The starting design was an antibody Fv set against the killer suppression protein HigA from Mycobacteriaceae. Its heavy chain lay over a largely nonpolar helix face and the loops after it, while its light chain reached a more polar loop nearby.

Target sequence: MARLTASARVMQRDLGALRARKLAVRLAALRAVDFAVDLLPLPGRWHVLAGNWKGHMSADLDHPYRLLVRPREPAPLTGDGGIDWTATTAMTVVGIVDTH

Starting design: VH: QVQLQQSDAELVKPGASVKISCKASGYTFALYLMHWAKQKPEQGLEWIGYIFPLIDFIKYNEKFKGKATLTADKSSSTAYMQLNSLTSEDSAVYFCKRSSLPHWGQGTTLTVSS VL: DIQMTQSPASLSVSVGETVTITCRASENIGRYLAWYQQKQGKSPQLLVYAVSRLADGVPSRFSGSGSGTQYSLKINSLQSEDFGSYYCQHNLGFPPTFGGGTRLEIK

This is the structural model for those sequences.
């Protein structure tokens, strides 16, 4: 039975009430879906990142902050070596990032 | 153990409305998506939409907007689907399904007969 | 919506034979492809996800393959408990859509 499992590692020193509420909703979404790909249509503009953040997903918190996640190791891979988000059943929370 | 108990089969006339229930037990209802699907004999399955009760987020298949209305009552751990303006094309078995497989309801048969 | 075309619609086979069911998507769905099994009178059960990965508890005689728009489910050495209906499904975006199904019957 496949389930998303999040291992929270939050690099935060002070969360405002709005950020904390949005974070709680994003963490709930990680528990609610079967596969990482199923996060994409949920609230928070979940999307796969490119470039320096290749291999990660993010979701919005309070602007400009985003929640950053990646597959728990070992990551399921496609034949080309990229992340297989359709087979990813467990996620690690990397932290909260400011994207400027 | 997770259990999804759906309401009994319905026989209704064209033009009526029906509300199918899906009562959940064995888990925290609000924390999971509740999906709804339609299965017609010989035509297979269609997703209708889902509700995330924790945040009252609903996503519909565009084909079913206006036909189906999804709601959830967290206090009774029950999801509902209302189908409006029924026609014979709505005759089908309807399933609720929780995310985090394999938890399906037993199905509710709807027969729309003139 | 992405349409899924499944064949054959029905198949009569004997225990021990190898069965292949095919599914074609109306556009490239990559790895966003699953297979479901449904026994008569029961709800559907996930069999294969991400094209080729078996759901928990699914015997190794089942295998999925394919890419792009063309996919297959293969059952080696068919067992009596394998009879029922099989559906392919994409989950590239919403809504997911299903093939028309393949009814697998004992010969």
């Amino acid at each position: 039975m496949a389930r998303l499992t999040a291992s929270a590692r939050v690099m935060q020193r002070d969360l405002g009430a709005l950020r904390a509420r949005k974070l709680a909703v994003r963490l709930a979404a990680l528990r609610a879906v079967d596969f990482a790909v199923d996060l994409l249509p949920l609230p928070g503009r979940w999307h796969v990142l490119a470039g320096n953040w290749k291999g990660h997903m993010s979701a919005d918190l309070d602007h400009p902050y985003r929640l950053l996640v990646r597959p728990r190791e070992p990551a399921p891979l496609t034949g080309d070596g990229g992340i297989d988000w359709t087979a990813t059943t467990a996620m690690t929370v990397v932290g909260i990032v400011d994207t400027h | 153990q997770v259990q999804l108990q759906q309401s009994d089969a319905e026989l209704v006339k064209p033009g009526a409305s029906v509300k199918i229930s899906c009562k959940a037990s064995g888990y925290t209802f609000a924390l999971y998506l509740m999906h709804w699907a339609k299965q017609k004999p010989e035509q297979g399955l269609e997703w209708i939409g889902y509700i995330f009760p924790l945040i009252d987020f609903i996503k519909y298949n565009e084909k079913f907007k206006g036909k189906a209305t999804l709601t959830a009552d967290k206090s009774s751990s029950t999801a509902y689907m209302q189908l409006n303006s029924l026609t014979s094309e709505d005759s089908a078995v309807y399933f609720c399904k929780r995310s985090s497989l394999p938890h399906w309801g037993q199905g509710t048969t709807l027969t729309v007969s003139s | 919506d992405i349409q899924m075309t499944q064949s054959p619609a029905s198949l009569s086979v004997s225990v021990g034979e190898t069965v292949t069911i095919t599914c074609r998507a109306s556009e490239n769905i990559g790895r966003y492809l699953a297979w479901y099994q449904q026994k008569q009178g029961k709800s559907p059960q996930l069999l294969v996800y991400a094209v080729s990965r078996l759901a928990d508890g699914v015997p190794s005689r089942f295998s999925g393959s394919g890419s792009g728009t063309q996919y297959s489910l293969k059952i080696n050495s068919l067992q009596s408990e394998d009879f029922g209906s099989y559906y392919c499904q994409h989950n590239l975006g919403f809504p997911p859509t299903f093939g028309g199904g393949t009814r697998l019957e004992i010969k």

With each chain numbered sequentially, heavy F52 covered target A28, A29 and A32, and CDR-H3 hydrogen-bonded to target A32 and D34. Light R31 and R53 both formed salt bridges with target D84. All structures and binding effects here were computed, not measured.

## Round 1: heavy 57

Heavy F57->L seemed to diminish predicted affinity. The CDR-H2 phenylalanine had rested on target P43, and the variant had no reliable pose. Aromatic rings stack well on proline, which leucine probably could not match.

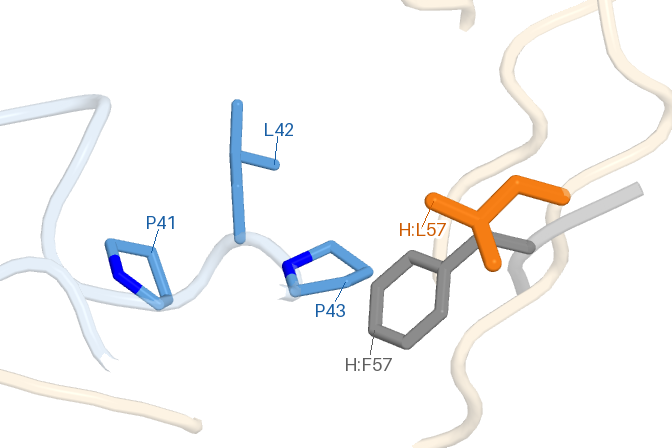
Heavy F57->L near target P41, L42 and P43, with the old side chain gray, the new one orange and target residues blue. Only one of the repeated predictions is pictured each time, with dashes for its possible hydrogen bonds; a bond that most other predictions lack is treated as absent in the text.

## Round 2: heavy 54 and 99

Modelled with the target, heavy L54->A/S99->G looked like a weaker binder. Heavy L54 had only grazed target A28, whereas heavy S99 had hydrogen-bonded to the target A32 backbone. Glycine lacks that hydroxyl, but with paired mutations and an uncertain pose, the cause stayed open.

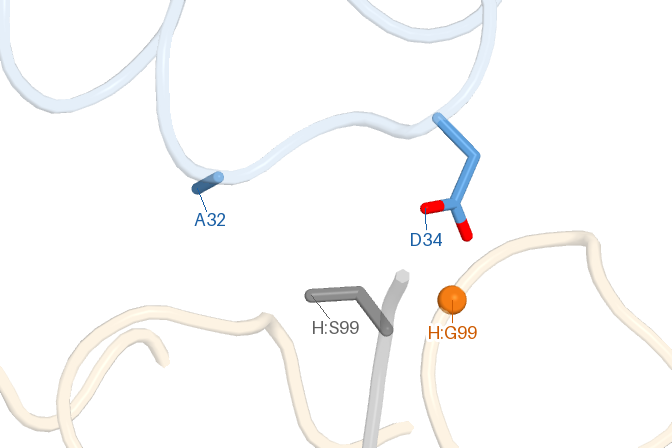
Heavy S99->G beside target A32 and D34.

## Round 3: heavy 57 and 100, light 31

The affinity of heavy F57->W/heavy S100->R/light R31->H was estimated to be higher than the starting design's, making this the parent sequence. In CDR-H3, heavy R100 kept the main-chain bond to target D34 and added hydrogen bonds to the backbone of target L30, R31, V33 and T89. Arginine's long, branched donor group suits such clustered carbonyls.

Heavy W57 covered target L42 and P43, heavy L33 left target L42, and light H31 gave up the salt bridge to target D84. No mutation was isolated here.

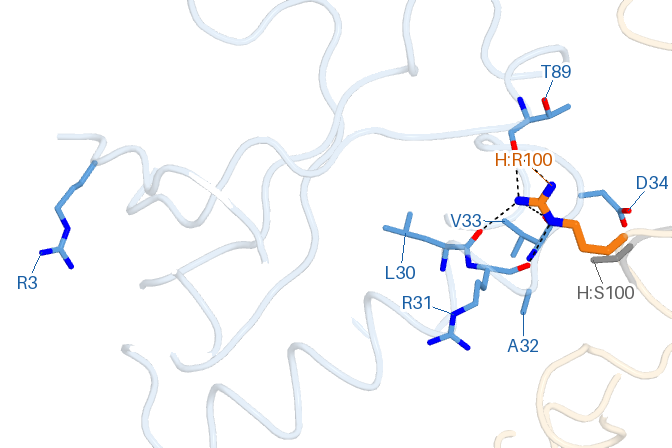
Heavy S100->R among target L30 to D34 and T89.

## Round 4: light 31 and 91

With light H31->R/N91->K introduced, binding was predicted to improve, and both were kept. The restored CDR-L1 arginine lay against target T78 and D84, where histidine had made little contact. Light K91 in CDR-L3 only skimmed target F35, much as asparagine had skimmed target V37, D38 and T86. Extra positive charge may have suited this acidic area.

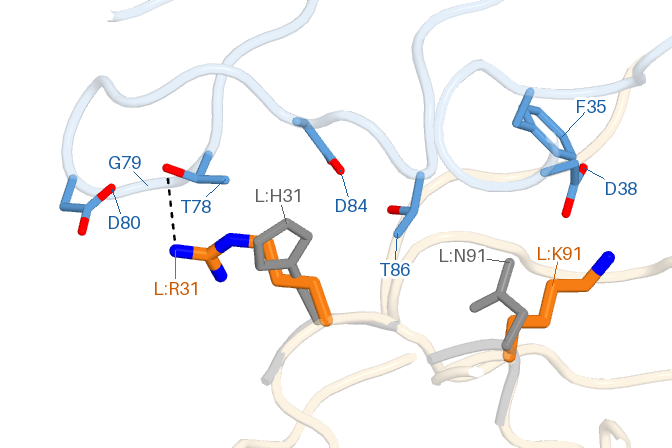
Light H31->R/N91->K near target F35, D38, T78 and D84.

## Round 5: heavy 100, light 31

Swapping in heavy R100->K/light R31->K was expected to leave a weaker binder. Heavy K100 still bonded to target V33 and D34, but no longer to target L30, R31 or T89. Light K31 hardly reached target D84, and light R53 lost its polar contacts. Charge alone apparently could not replace arginine in at least one position.

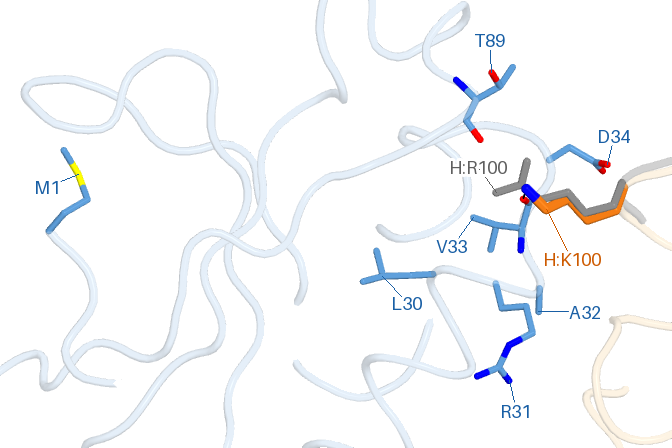
Heavy R100->K among target L30 to D34 and T89.

## Round 6: heavy 52, light 32 and 53

For heavy F52->L/light Y32->N/light R53->Y, computed binding strength shrank. Heavy L52 reached target A32 but not A28 or A29, and light N32 drew back from target V37 and T86. Light Y53 stayed on target A87 but lost arginine's bond to the target L77 backbone and its salt bridge to target D84. Any of these could have mattered.

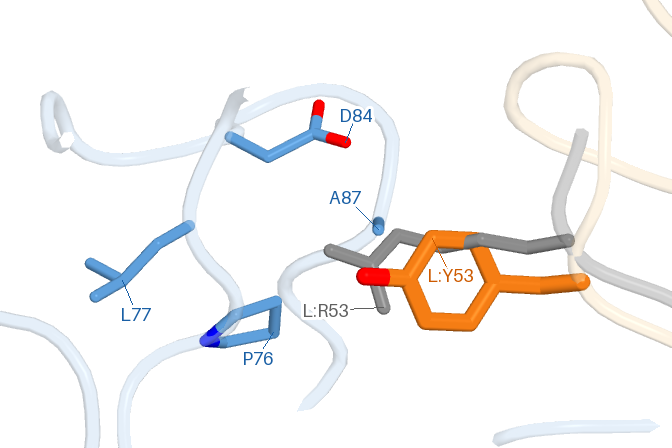
Light R53->Y near target L77, D84 and A87.

## Round 7: heavy 57 and 100

Heavy W57->Y/R100->S seemed to cut predicted affinity sharply. The pair replaced both the ring on target P43 and the arginine gripping the target backbone, and no dependable pose emerged.

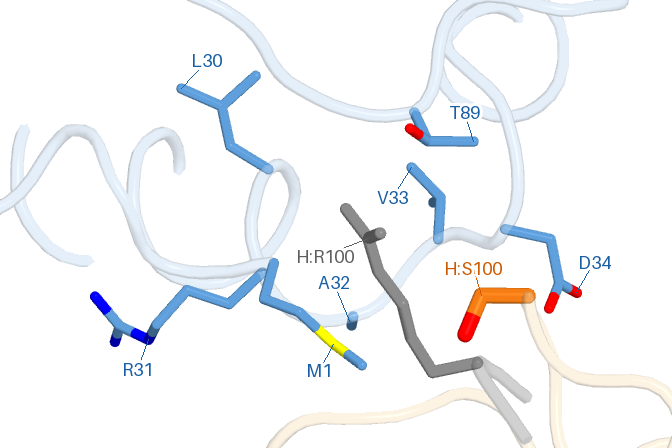
Heavy R100->S, overlaid on the parent's pose, near target L30 to D34 and T89.

## Round 8: heavy 100

Modelled alone, heavy R100->S appeared a far weaker binder. The variant could not be placed reliably. This isolated the arginine's importance, and serine was presumably too short to span the carbonyls from target L30 across to T89.

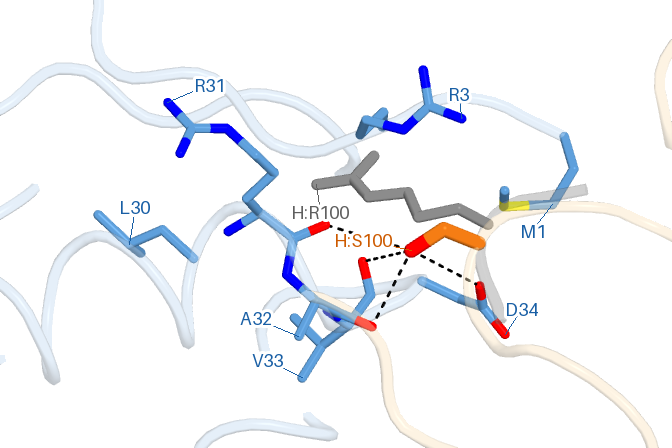
Heavy R100->S beside target L30 to D34.

## Round 9: a ring at heavy 100

The affinity of heavy R100->Y was estimated to be far below the parent sequence's. The pose was again uncertain. Tyrosine offered bulk, but its hydroxyl probably could not reproduce arginine's hydrogen bonds to the target backbone.

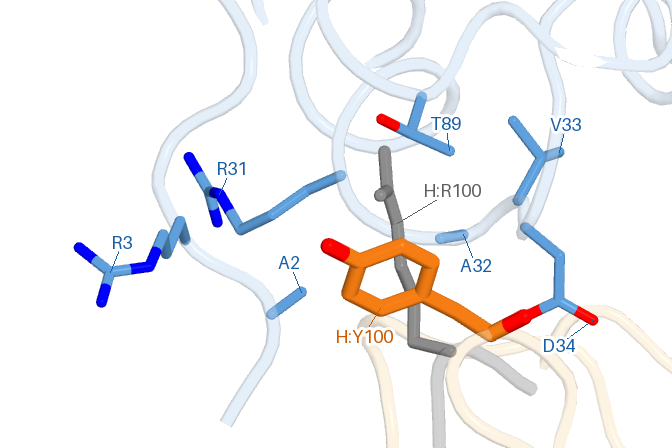
Heavy R100->Y near target R31 to D34 and T89.

## Round 10: heavy 33

With heavy L33->T introduced, binding was predicted to weaken greatly. This CDR-H1 leucine had sat against target A32, which threonine scarcely reached. A shorter, more polar side chain likely left this hydrophobic spot underfilled.

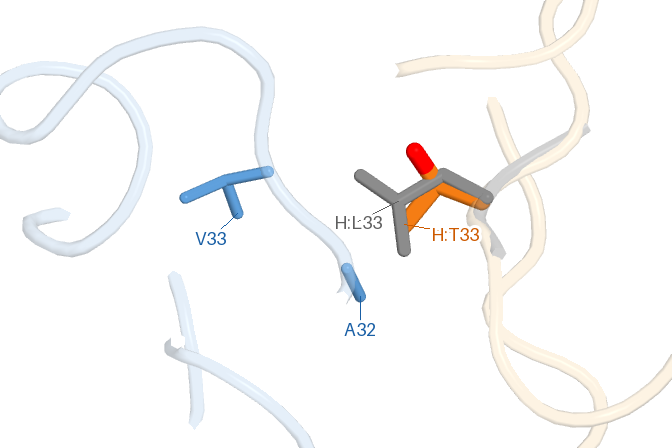
Heavy L33->T beside target A32 and V33.

## Round 11: heavy 32, light 91

Swapping in heavy Y32->N/light K91->Q was expected to leave a much weaker binder. Heavy Y32 had only brushed target R31 and A32, as light K91 had target F35, and the variant gave no trustworthy pose. Such faint contacts did not explain the drop.

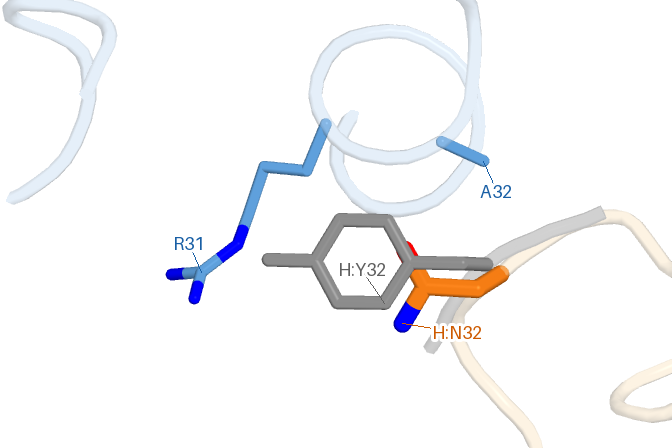
Heavy Y32->N beside target R31 and A32.

## Round 12: heavy 52, light 50

For heavy F52->L/light A50->D, computed binding strength fell steeply. No clear pose remained. Leucine removed the ring covering the target helix's alanines, while aspartate put a charge where light A50 had met target T86, near acidic target D84. Either could have been responsible.

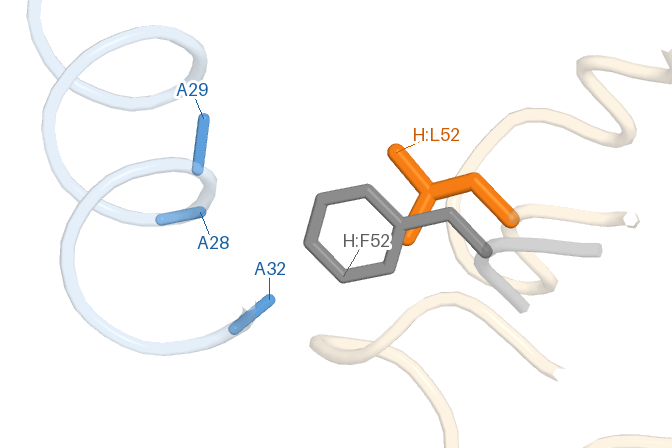
Heavy F52->L, overlaid on the parent's pose, near target A28, A29 and A32.

## Round 13: heavy 100, light 32

Heavy R100->P/light Y32->T seemed to lower predicted affinity. Proline touched target A32 and D34 but cannot donate hydrogen bonds, and heavy S99 lost its own bond too. Light T32 kept target T86 but not V37. Target D34 gained salt bridges with heavy K97 and light K91 and a backbone bond from heavy L101, perhaps cushioning the loss.

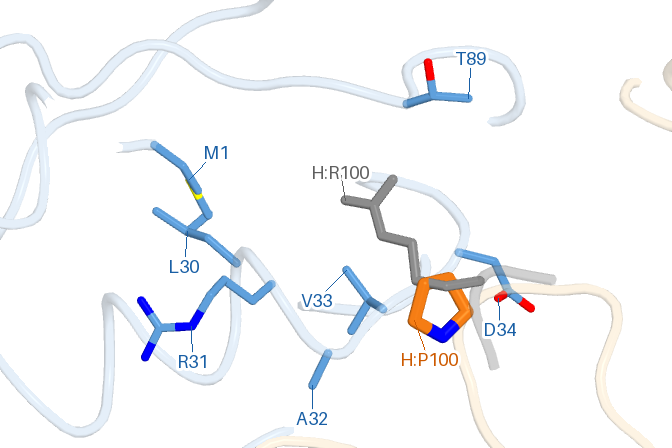
Heavy R100->P among target L30 to D34 and T89.

## Round 14: heavy 33, light 92

In the modelled complex, heavy L33->F/light L92->E looked like a stronger binder, and it replaced round 4's design as the parent sequence. Heavy F33 reached beyond target A32 to V33 and L42, although heavy Y50 left target L42 and heavy R100 lost its bond to target L30. Light 92 made no lasting contact before or after. Better hydrophobic filling was plausible, but was not tested alone.

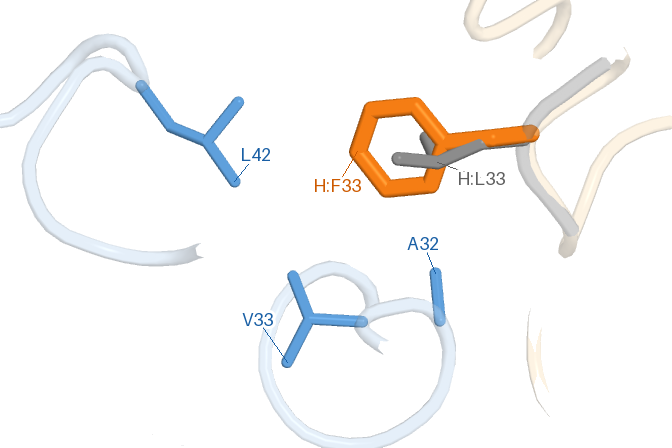
Heavy L33->F near target A32, V33 and L42.

## Round 15: light 32

The affinity of light Y32->N was estimated to exceed the parent sequence's, so it was carried forward. Asparagine kept target T86 but gave up tyrosine's contact with target V37 and hydrogen bond to target D38. Light R31 gained target T86, while heavy F52 lost target A29. These contacts did not readily explain the gain, but the result suggested that round 6 had suffered from its other mutations or its different background.

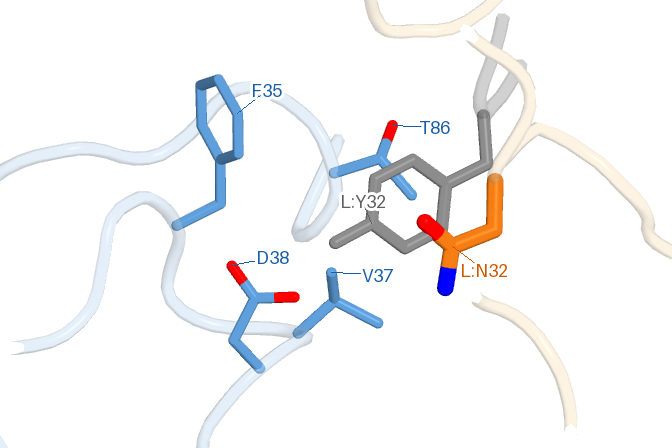
Light Y32->N near target V37, D38 and T86.

## Round 16: heavy 59, 99 and 100

With heavy K59->Y/S99->D/R100->L introduced, binding was predicted to weaken severely. Heavy K59 had merely grazed target P41, but heavy S99 and R100 had bonded to the backbone of target A32, V33 and T89. Aspartate and leucine side chains cannot donate those bonds, which may be why no settled pose appeared.

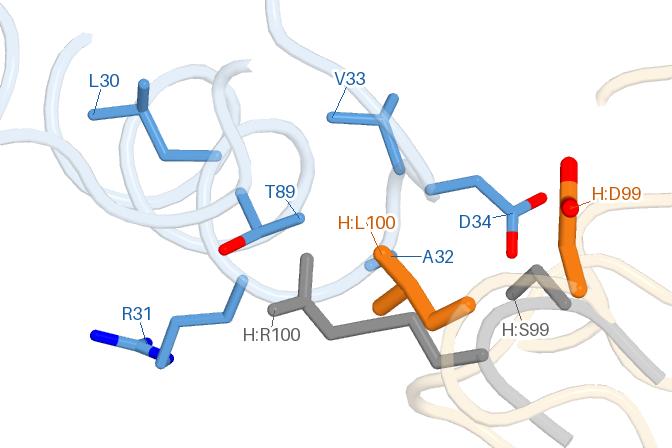
Heavy S99->D/R100->L, overlaid on the parent's pose, near target L30 to D34 and T89.

## What HigA wants from a binder

The best design came from round 15 and was predicted to bind far better than the start. It carried heavy L33->F/F57->W/S100->R and light Y32->N/N91->K/L92->E.

Final design: VH: QVQLQQSDAELVKPGASVKISCKASGYTFALYFMHWAKQKPEQGLEWIGYIFPLIDWIKYNEKFKGKATLTADKSSSTAYMQLNSLTSEDSAVYFCKRSRLPHWGQGTTLTVSS VL: DIQMTQSPASLSVSVGETVTITCRASENIGRNLAWYQQKQGKSPQLLVYAVSRLADGVPSRFSGSGSGTQYSLKINSLQSEDFGSYYCQHKEGFPPTFGGGTRLEIK

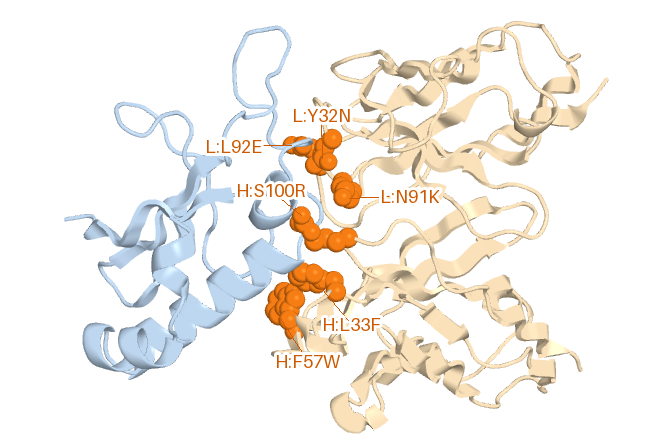
The final complex, with the target pale blue, the binder pale orange and side chains that differ from the start as orange spheres.

The predictions most clearly favored arginine at heavy 100, donating hydrogen bonds to the target backbone beside heavy S99. They also favored a large hydrophobic side chain at heavy 33 and aromatic rings at heavy 52 and 57, together covering target A28, A32, L42 and P43, though heavy 52 was never changed alone.

On the light chain, the favored arrangement had arginines at 31 and 53 facing target D84, lysine at 91 forming a salt bridge with target D38, and compact residues at 32 and 50 against target T86. Of these, only asparagine at light 32 was tested by itself. The predictions argued against replacing heavy R100, shrinking heavy 33 or removing the ring at heavy 57, and more tentatively against acidic side chains at heavy 99 or light 50.